Biochemist: The target is a DUF7683 domain-containing protein from Gammaproteobacteria: MIDFKYKVRRYIAEYSEETEELIAEHELIDFDLNKFKIEFGEINPEQPMFGCYPISPSNISFLEKYLGNELKWDFQKSSFFVEARAI

The starting binder is a nanobody: QVQLVESGGALVQPGGSLRLSCAASGFTIKYYSMRWYRQAPGKEREWVAYIRAFGTYTSYEDSVKGRFTISRDDARNTVYLQMNSLKPEDTAVYYCAKLIGGEGDWEVLSWGQGTQVTVSS

In silico complex, binder last:
Amino acid sequence: MIDFKYKVRRYIAEYSEETEELIAEHELIDFDLNKFKIEFGEINPEQPMFGCYPISPSNISFLEKYLGNELKWDFQKSSFFVEARAI
Amino acid sequence: QVQLVESGGALVQPGGSLRLSCAASGFTIKYYSMRWYRQAPGKEREWVAYIRAFGTYTSYEDSVKGRFTISRDDARNTVYLQMNSLKPEDTAVYYCAKLIGGEGDWEVLSWGQGTQVTVSS
């Protein structure tokens, strides 16, 4: 059973490739854990995806269904991850 | 089941070196930021070193900067703490920790059992 101790906010984290600093968080709307686990290859049924899951260009069309606004994807300047933060 | 097992703690003289290991099972560390903490007798557990998931970013508590180095081997599912120029003040139980999320406010998801480091002449 997935641990229900934590309520989390789900977002795309954008980090600078130059400085490695977090420069933006882009909220995910209507997050669906099962669909995200399939897309990002998390096969462990007990893992609630609280880690950092790297995004590649092949994930963009999937992710855009869960974004309210277009995200500017520049993989040379930034790295992007699906992340969770406790609330 | 998630498990973190620290090892490498020992009694050493001041100025000595140790390398701590944290072997993880039940999850794949490559997706997680990891920290080392330490707790001296009668004191609160305090942060020591941090290593980000994906990338080379590390950070350290001020009193250990330049002496301690955190590293990870995602293929071996293991985190390390190289401790050089050890001082009596470094005496503590050292704990490995699995964190939620990336950078920012940190919630520890899991702790290890700890490994004792004693620095004494």

Structural biologist: All structures and outcomes here are computed, not measured, so real binding may differ.

Biochemist: Numbering sequentially along each chain, take the binder's glycine 102 to glutamate, in CDR3. How does that mutant rank against the starting design, our template?

Structural biologist: Below it, by prediction. Gly102 only grazes the target's Tyr11, Tyr15, Cys52 and Glu83. The mutant cannot be placed on the target reliably, so its contacts are unknown. An acidic side chain near Glu83 might be repelled, or might simply lack room. Glycine stays.

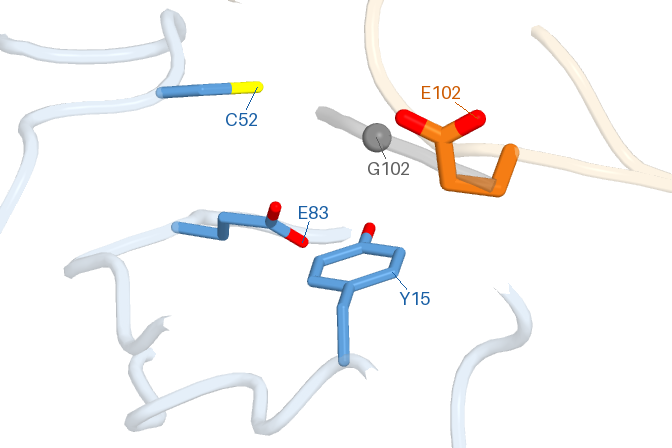
Glycine 102 to glutamate, overlaid on the template's pose, with the old residue gray, the new one orange and the target's Tyr15, Cys52 and Glu83 blue. Only one of the repeated predictions is pictured each time, with dashes for its possible hydrogen bonds; the text goes by what most predictions agree on, which may be fewer bonds.

Biochemist: How does leucine 109 to aspartate, also in CDR3, stack up against the template?

Structural biologist: Roughly level in predicted binding. Leu109 rests against the target's Tyr6 and Phe50, whereas aspartate just brushes its Lys5. The binder's Phe54 also loses its packing against the target's Cys52. Giving up those contacts costs little, which suggests position 109 is no anchor. The template keeps leucine.

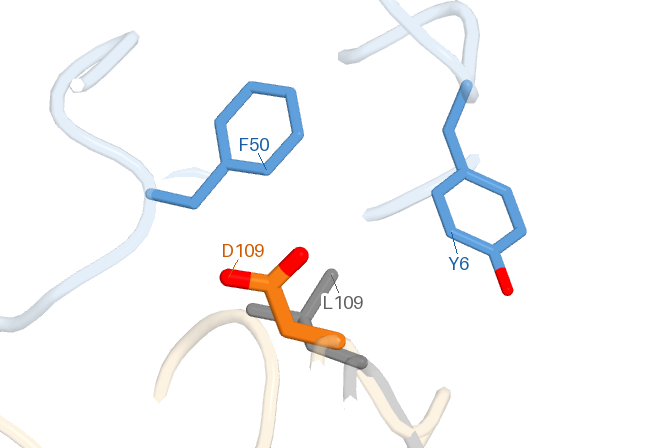
Leucine 109 to aspartate, beside the target's Tyr6 and Phe50.

Biochemist: Would you call phenylalanine 54 to tryptophan, in CDR2, better, worse or a tie?

Structural biologist: Better, as modelled. Phe54 lies against the target's Cys52, Pro54 and Phe81. Tryptophan keeps that packing and adds a hydrogen bond to the Cys52 backbone. Its indole ring has an NH donor that phenylalanine lacks, so it probably suits a nonpolar patch with a backbone carbonyl within reach. This mutant becomes the template.

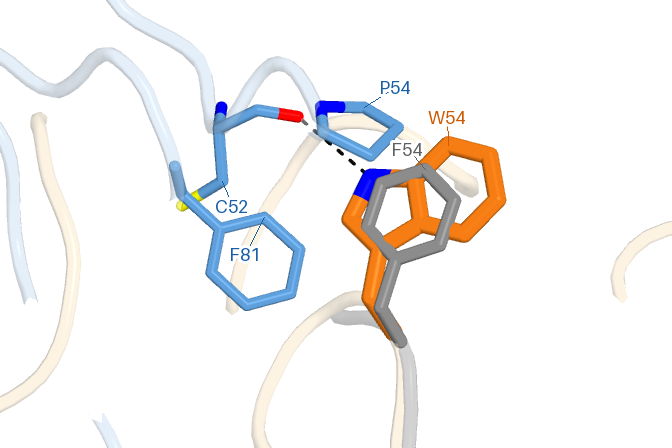
Phenylalanine 54 to tryptophan, with the target's Cys52, Pro54 and Phe81.

Biochemist: Where does tyrosine 32 to asparagine, in CDR1, rank?

Structural biologist: Below the template in the predictions. Tyr32 hydrogen-bonds to the target's Gln47 and lies against its Gly51. Asparagine loses the bond and hardly reaches Gly51. Although it can form hydrogen bonds, it is probably too short here, and it has no broad ring to lay over an exposed glycine. We keep tyrosine.

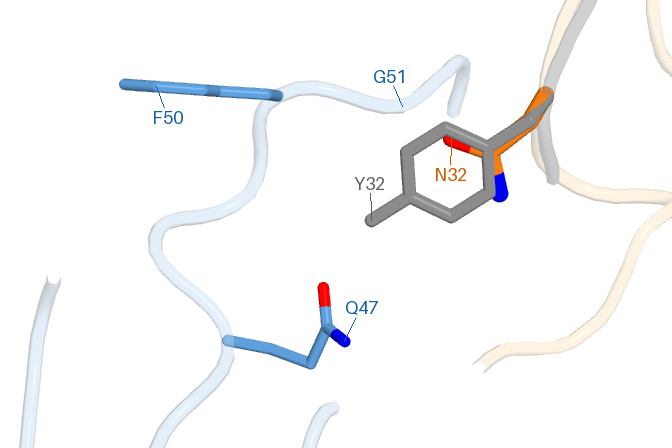
Tyrosine 32 to asparagine, near the target's Gln47, Phe50 and Gly51.

Biochemist: How does arginine 52 to proline, in CDR2, compare with the template?

Structural biologist: It is predicted to fall behind. The binder's Arg52 leans on the target's Tyr15 and donates a hydrogen bond to the backbone of its Glu20. Proline makes no lasting contact with the target. With neither arginine's reach nor its donors, it apparently cannot do either job, and arginine remains.

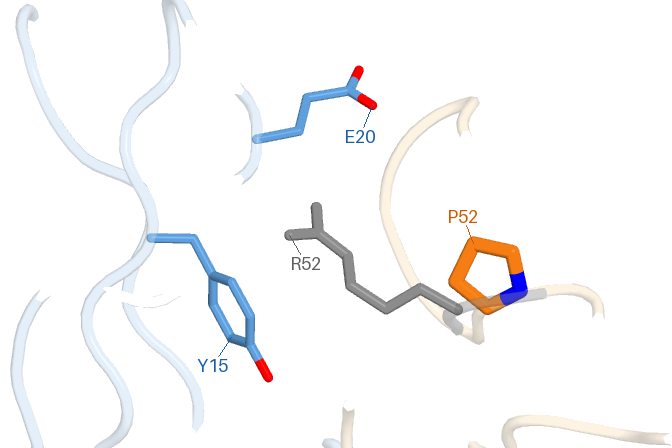
Arginine 52 to proline, with the target's Tyr15 and Glu20.

Biochemist: Better, worse or a tie for tyrosine 31 to lysine, in CDR1?

Structural biologist: Worse, by prediction. Both residues make a backbone-to-backbone hydrogen bond with the target's Cys52. The side chain, however, trades packing against the target's Tyr53 for a salt bridge with its Glu42. Surface salt bridges often yield little because water already solvates both charges, so I infer that the aromatic contact is worth more. Tyr31 stays.

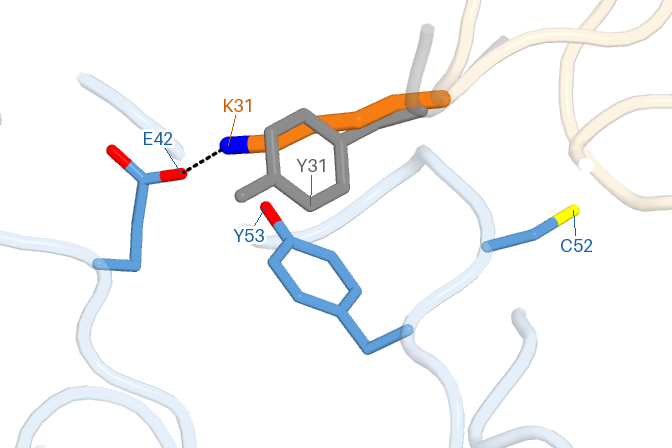
Tyrosine 31 to lysine, alongside the target's Glu42, Cys52 and Tyr53.

Biochemist: How would you rank the binder's arginine 52 to leucine?

Structural biologist: Far below the template in computed binding. Leucine still meets the target's Tyr15, but cannot hydrogen-bond to the Glu20 backbone. The binder's Thr56 loses its backbone hydrogen bond to that glutamate as well. Nonpolar contact alone seems insufficient, and arginine, which we retain, may help seat the neighbouring stretch of CDR2.

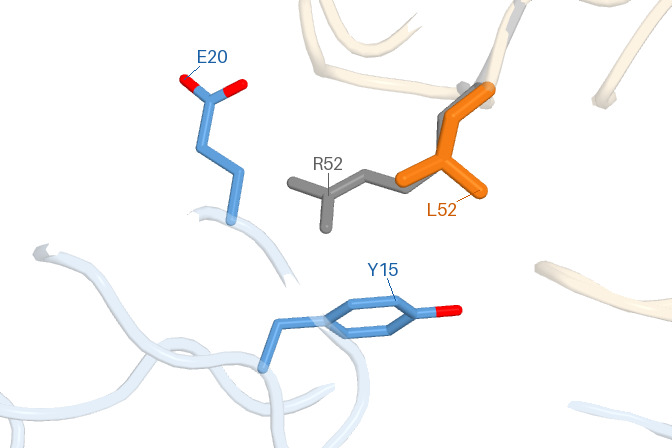
Arginine 52 to leucine, next to the target's Tyr15 and Glu20.

Biochemist: How does isoleucine 100 to glutamine, in CDR3, stack up?

Structural biologist: Far behind the template, as predicted binding goes. Ile100 sits against the target's Phe50, Ala84 and Ala86. The mutant has no dependable placement, so I cannot say what glutamine touches. Plausibly, a polar amide on that hydrophobic patch would shed water without finding replacement hydrogen bonds. Isoleucine is kept.

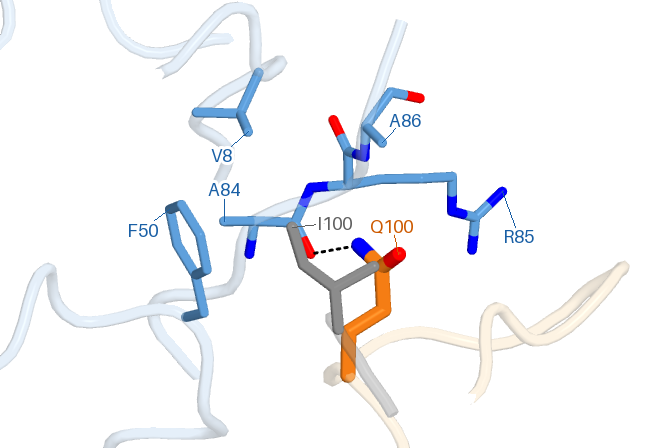
Isoleucine 100 to glutamine, with the target's Val8, Phe50, Ala84, Arg85 and Ala86.

Biochemist: Is isoleucine 29 to leucine, in CDR1, better, worse or a tie?

Structural biologist: Better, according to the predictions. Neither residue touches the target consistently, so the contacts don't explain the gain. Moving the side chain's branch point might change how CDR1 settles against the nanobody's body, but that is conjecture. Leu29 joins Trp54 in the template.

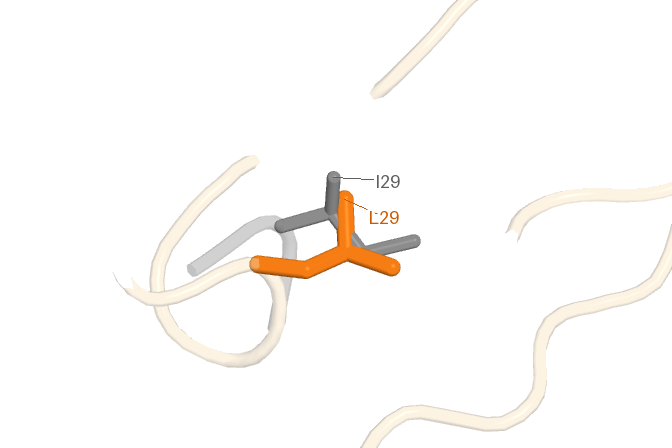
Isoleucine 29 to leucine, with no target residue near enough to draw.

Biochemist: Where does the binder's isoleucine 100 to valine rank against that template?

Structural biologist: Below it, as modelled. In this template isoleucine contacts the target's Phe50 and Ala84. Valine touches both, and the target's Arg85 too, but it is a carbon shorter and may fill the space less snugly. Touching more neighbours need not mean fitting them better. Ile100 stays.

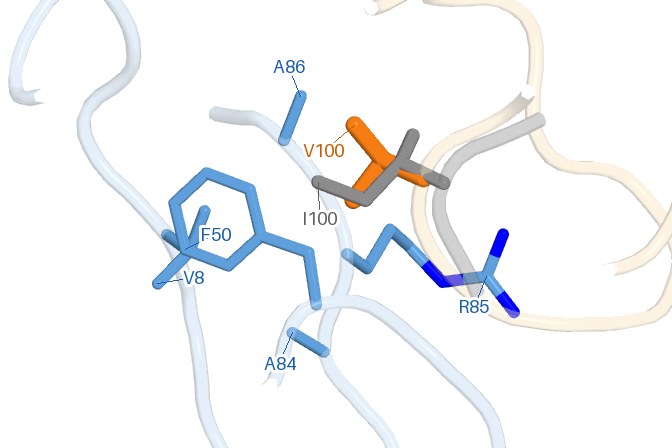
Isoleucine 100 to valine, among the target's Val8, Phe50, Ala84, Arg85 and Ala86.

Biochemist: How does the binder's arginine 52 to tryptophan measure up?

Structural biologist: It is expected to be far behind. Tryptophan presses against the target's Tyr15 and Phe81 but loses the hydrogen bond to its Glu20 backbone. New hydrogen bonds elsewhere, from the binder's Gly26 backbone to the target's Asn44 and from the binder's Lys98 to the target's Gln47, don't compensate. Proline, leucine and tryptophan all forfeit the Glu20 bond, a likely shared cause, though that doesn't explain why proline suffers least. Arginine stays.

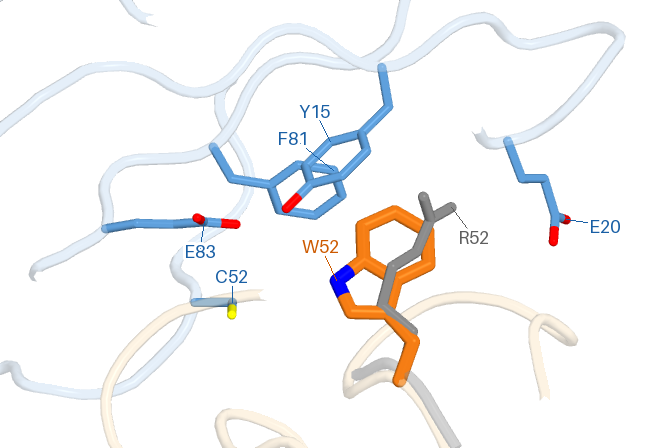
Arginine 52 to tryptophan, with the target's Tyr15, Glu20, Cys52, Phe81 and Glu83.

Biochemist: Now tryptophan 106 to glycine, in CDR3: better, worse or a tie?

Structural biologist: Better in predicted binding. Neither residue holds a contact with the target, but the interface shifts elsewhere. The binder's Gly26 backbone and Lys98 gain hydrogen bonds to the target's Asn44 and Gln47, respectively, and the binder's Tyr31 now meets the target's Pro54. Meanwhile, the binder loses Tyr57's packing against the target's Glu20 and Glu103's backbone bond to the target's Tyr15. Removing a bulky ring may let CDR3 settle differently, though no single contact can take the credit. Gly106 enters the template.

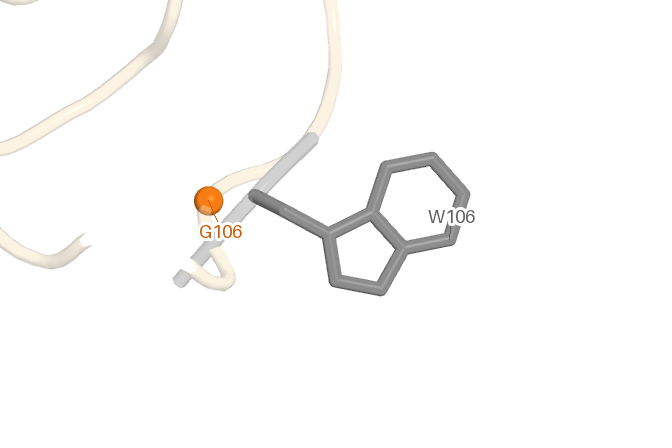
Tryptophan 106 to glycine, with no target residue close enough to show.

Biochemist: How should the binder's leucine 109 to tyrosine be ranked?

Structural biologist: About level with the template, by prediction. Tyrosine keeps leucine's contacts with the target's Tyr6 and Phe50 and extends to its Asp3 and Pro48. The binder's Ile100 also reaches Tyr6, and its Glu103 hydrogen-bonds to the target's Tyr15. Since neither aspartate nor tyrosine shifts the outcome appreciably, position 109 looks tolerant. Leucine remains.

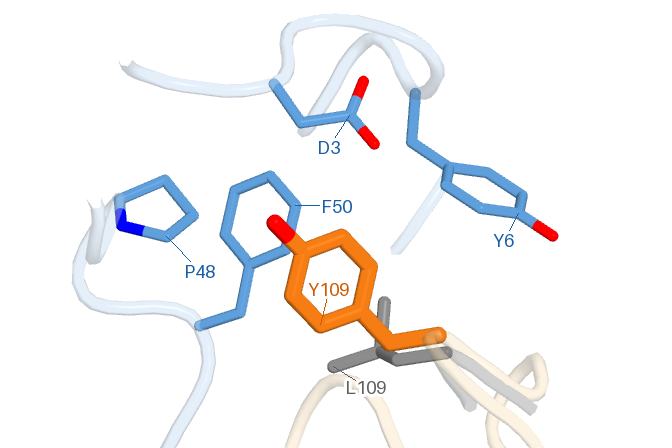
Leucine 109 to tyrosine, beside the target's Asp3, Tyr6, Pro48 and Phe50.

Biochemist: How does glutamate 103 to valine, in CDR3, compare?

Structural biologist: Roughly level, as computed. Either side chain rests on the target's Leu22, so the charge seems dispensable. The binder's Tyr57 regains its packing against the target's Glu20, while the binder's Gly26 and Lys98 lose their bonds to the target's Asn44 and Gln47. Those changes may offset each other. The template keeps glutamate.

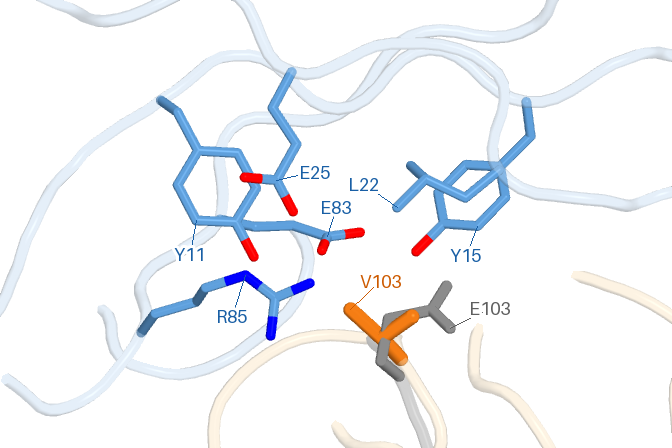
Glutamate 103 to valine, with the target's Tyr11, Tyr15, Leu22, Glu25, Glu83 and Arg85.

Biochemist: Would you tag the binder's glycine 102 to leucine as better, worse or a tie?

Structural biologist: Worse, by a large predicted margin. In this template, the Gly102 backbone hydrogen-bonds to the target's Glu83. Leucine replaces that bond with packing against the target's Tyr15 and Glu83. The binder also loses Lys98's bond to the target's Gln47 and Glu103's contact with the target's Leu22. With both glutamate and leucine disfavored, I suspect the loop needs glycine's smallness or backbone freedom here. Glycine is retained.

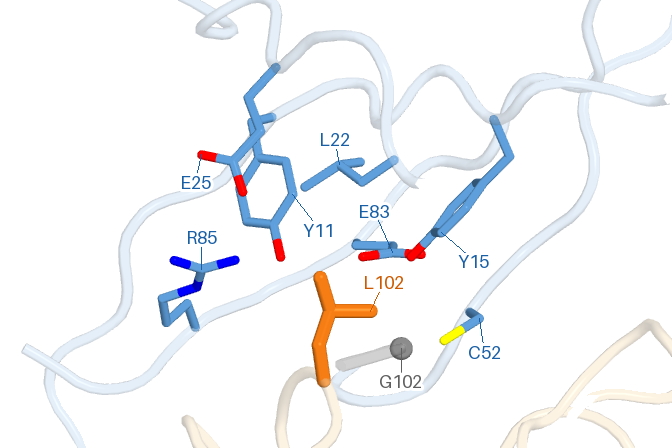
Glycine 102 to leucine, amid the target's Tyr11, Tyr15, Leu22, Glu25, Cys52, Glu83 and Arg85.

Biochemist: Where does glycine 101 to arginine, next door in CDR3, rank?

Structural biologist: Below the template in the predictions. Gly101 makes a backbone-to-backbone hydrogen bond with the target's Phe50. Arginine instead pairs its backbone with the target's Ala86, hydrogen-bonds to Tyr15 and forms a salt bridge with Glu83, but also lies against the target's Arg85, bringing positive charges together.

Its neighbours change partners too. The binder's Ile100 leaves the target's Ala84 and Arg85 for Ala86, and the Gly102 backbone switches from Glu83 to Arg85. The binder's Tyr32 gains a bond to the target's Gly51 backbone. Repulsion and a displaced loop probably outweigh the new bonds, and Gly101 stays.

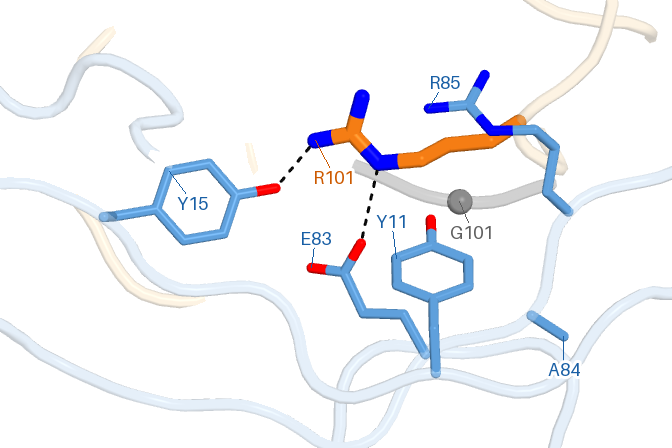
Glycine 101 to arginine, with the earlier binder overlaid on the new pose and the target's Tyr11, Tyr15, Glu83, Ala84 and Arg85 drawn.

Biochemist: Which design comes out best overall?

Structural biologist: The one combining phenylalanine 54 to tryptophan, isoleucine 29 to leucine and tryptophan 106 to glycine. It is predicted to bind far better than the start, and its modelled interface is confident.

Its sequence is: QVQLVESGGALVQPGGSLRLSCAASGFTLKYYSMRWYRQAPGKEREWVAYIRAWGTYTSYEDSVKGRFTISRDDARNTVYLQMNSLKPEDTAVYYCAKLIGGEGDGEVLSWGQGTQVTVSS

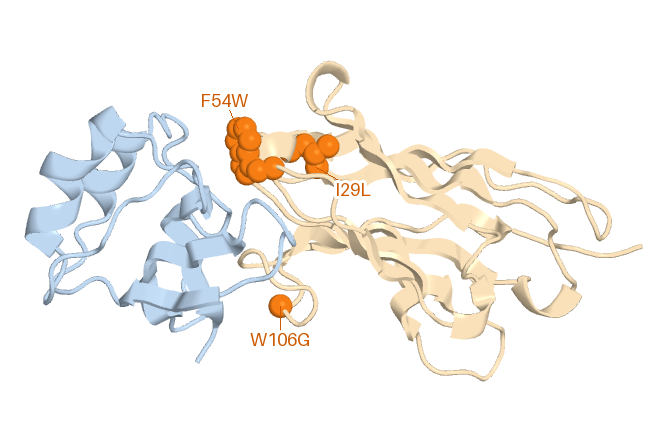
The whole final complex, with the target pale blue, the binder pale orange and the side chains that differ from the start as orange spheres.

Biochemist: So what does this target want from a binder?

Structural biologist: The predictions favor aromatic side chains along the target's loop from Gln47 to Pro54: tyrosines at binder positions 31 and 32, and at 54 a tryptophan that both packs and hydrogen-bonds. At binder position 52 they favor arginine, which spans the target's Tyr15 and Glu20 and, in the final design, also forms a salt bridge with that glutamate.

In CDR3, they favor isoleucine at 100 against the target's Phe50 and Ala84, followed by glycines at 101 and 102, whose backbones bond to the target's Phe50 and Glu83. Away from direct contact, the binder's Leu29 and Gly106 are preferred for uncertain reasons, while positions 103 and 109 tolerate the substitutions tried.

For predicted binding, avoid adding side chains at 101 or 102, making 100 smaller or polar, removing the rings at 31 or 32, or trading Arg52's hydrogen bond for packing alone.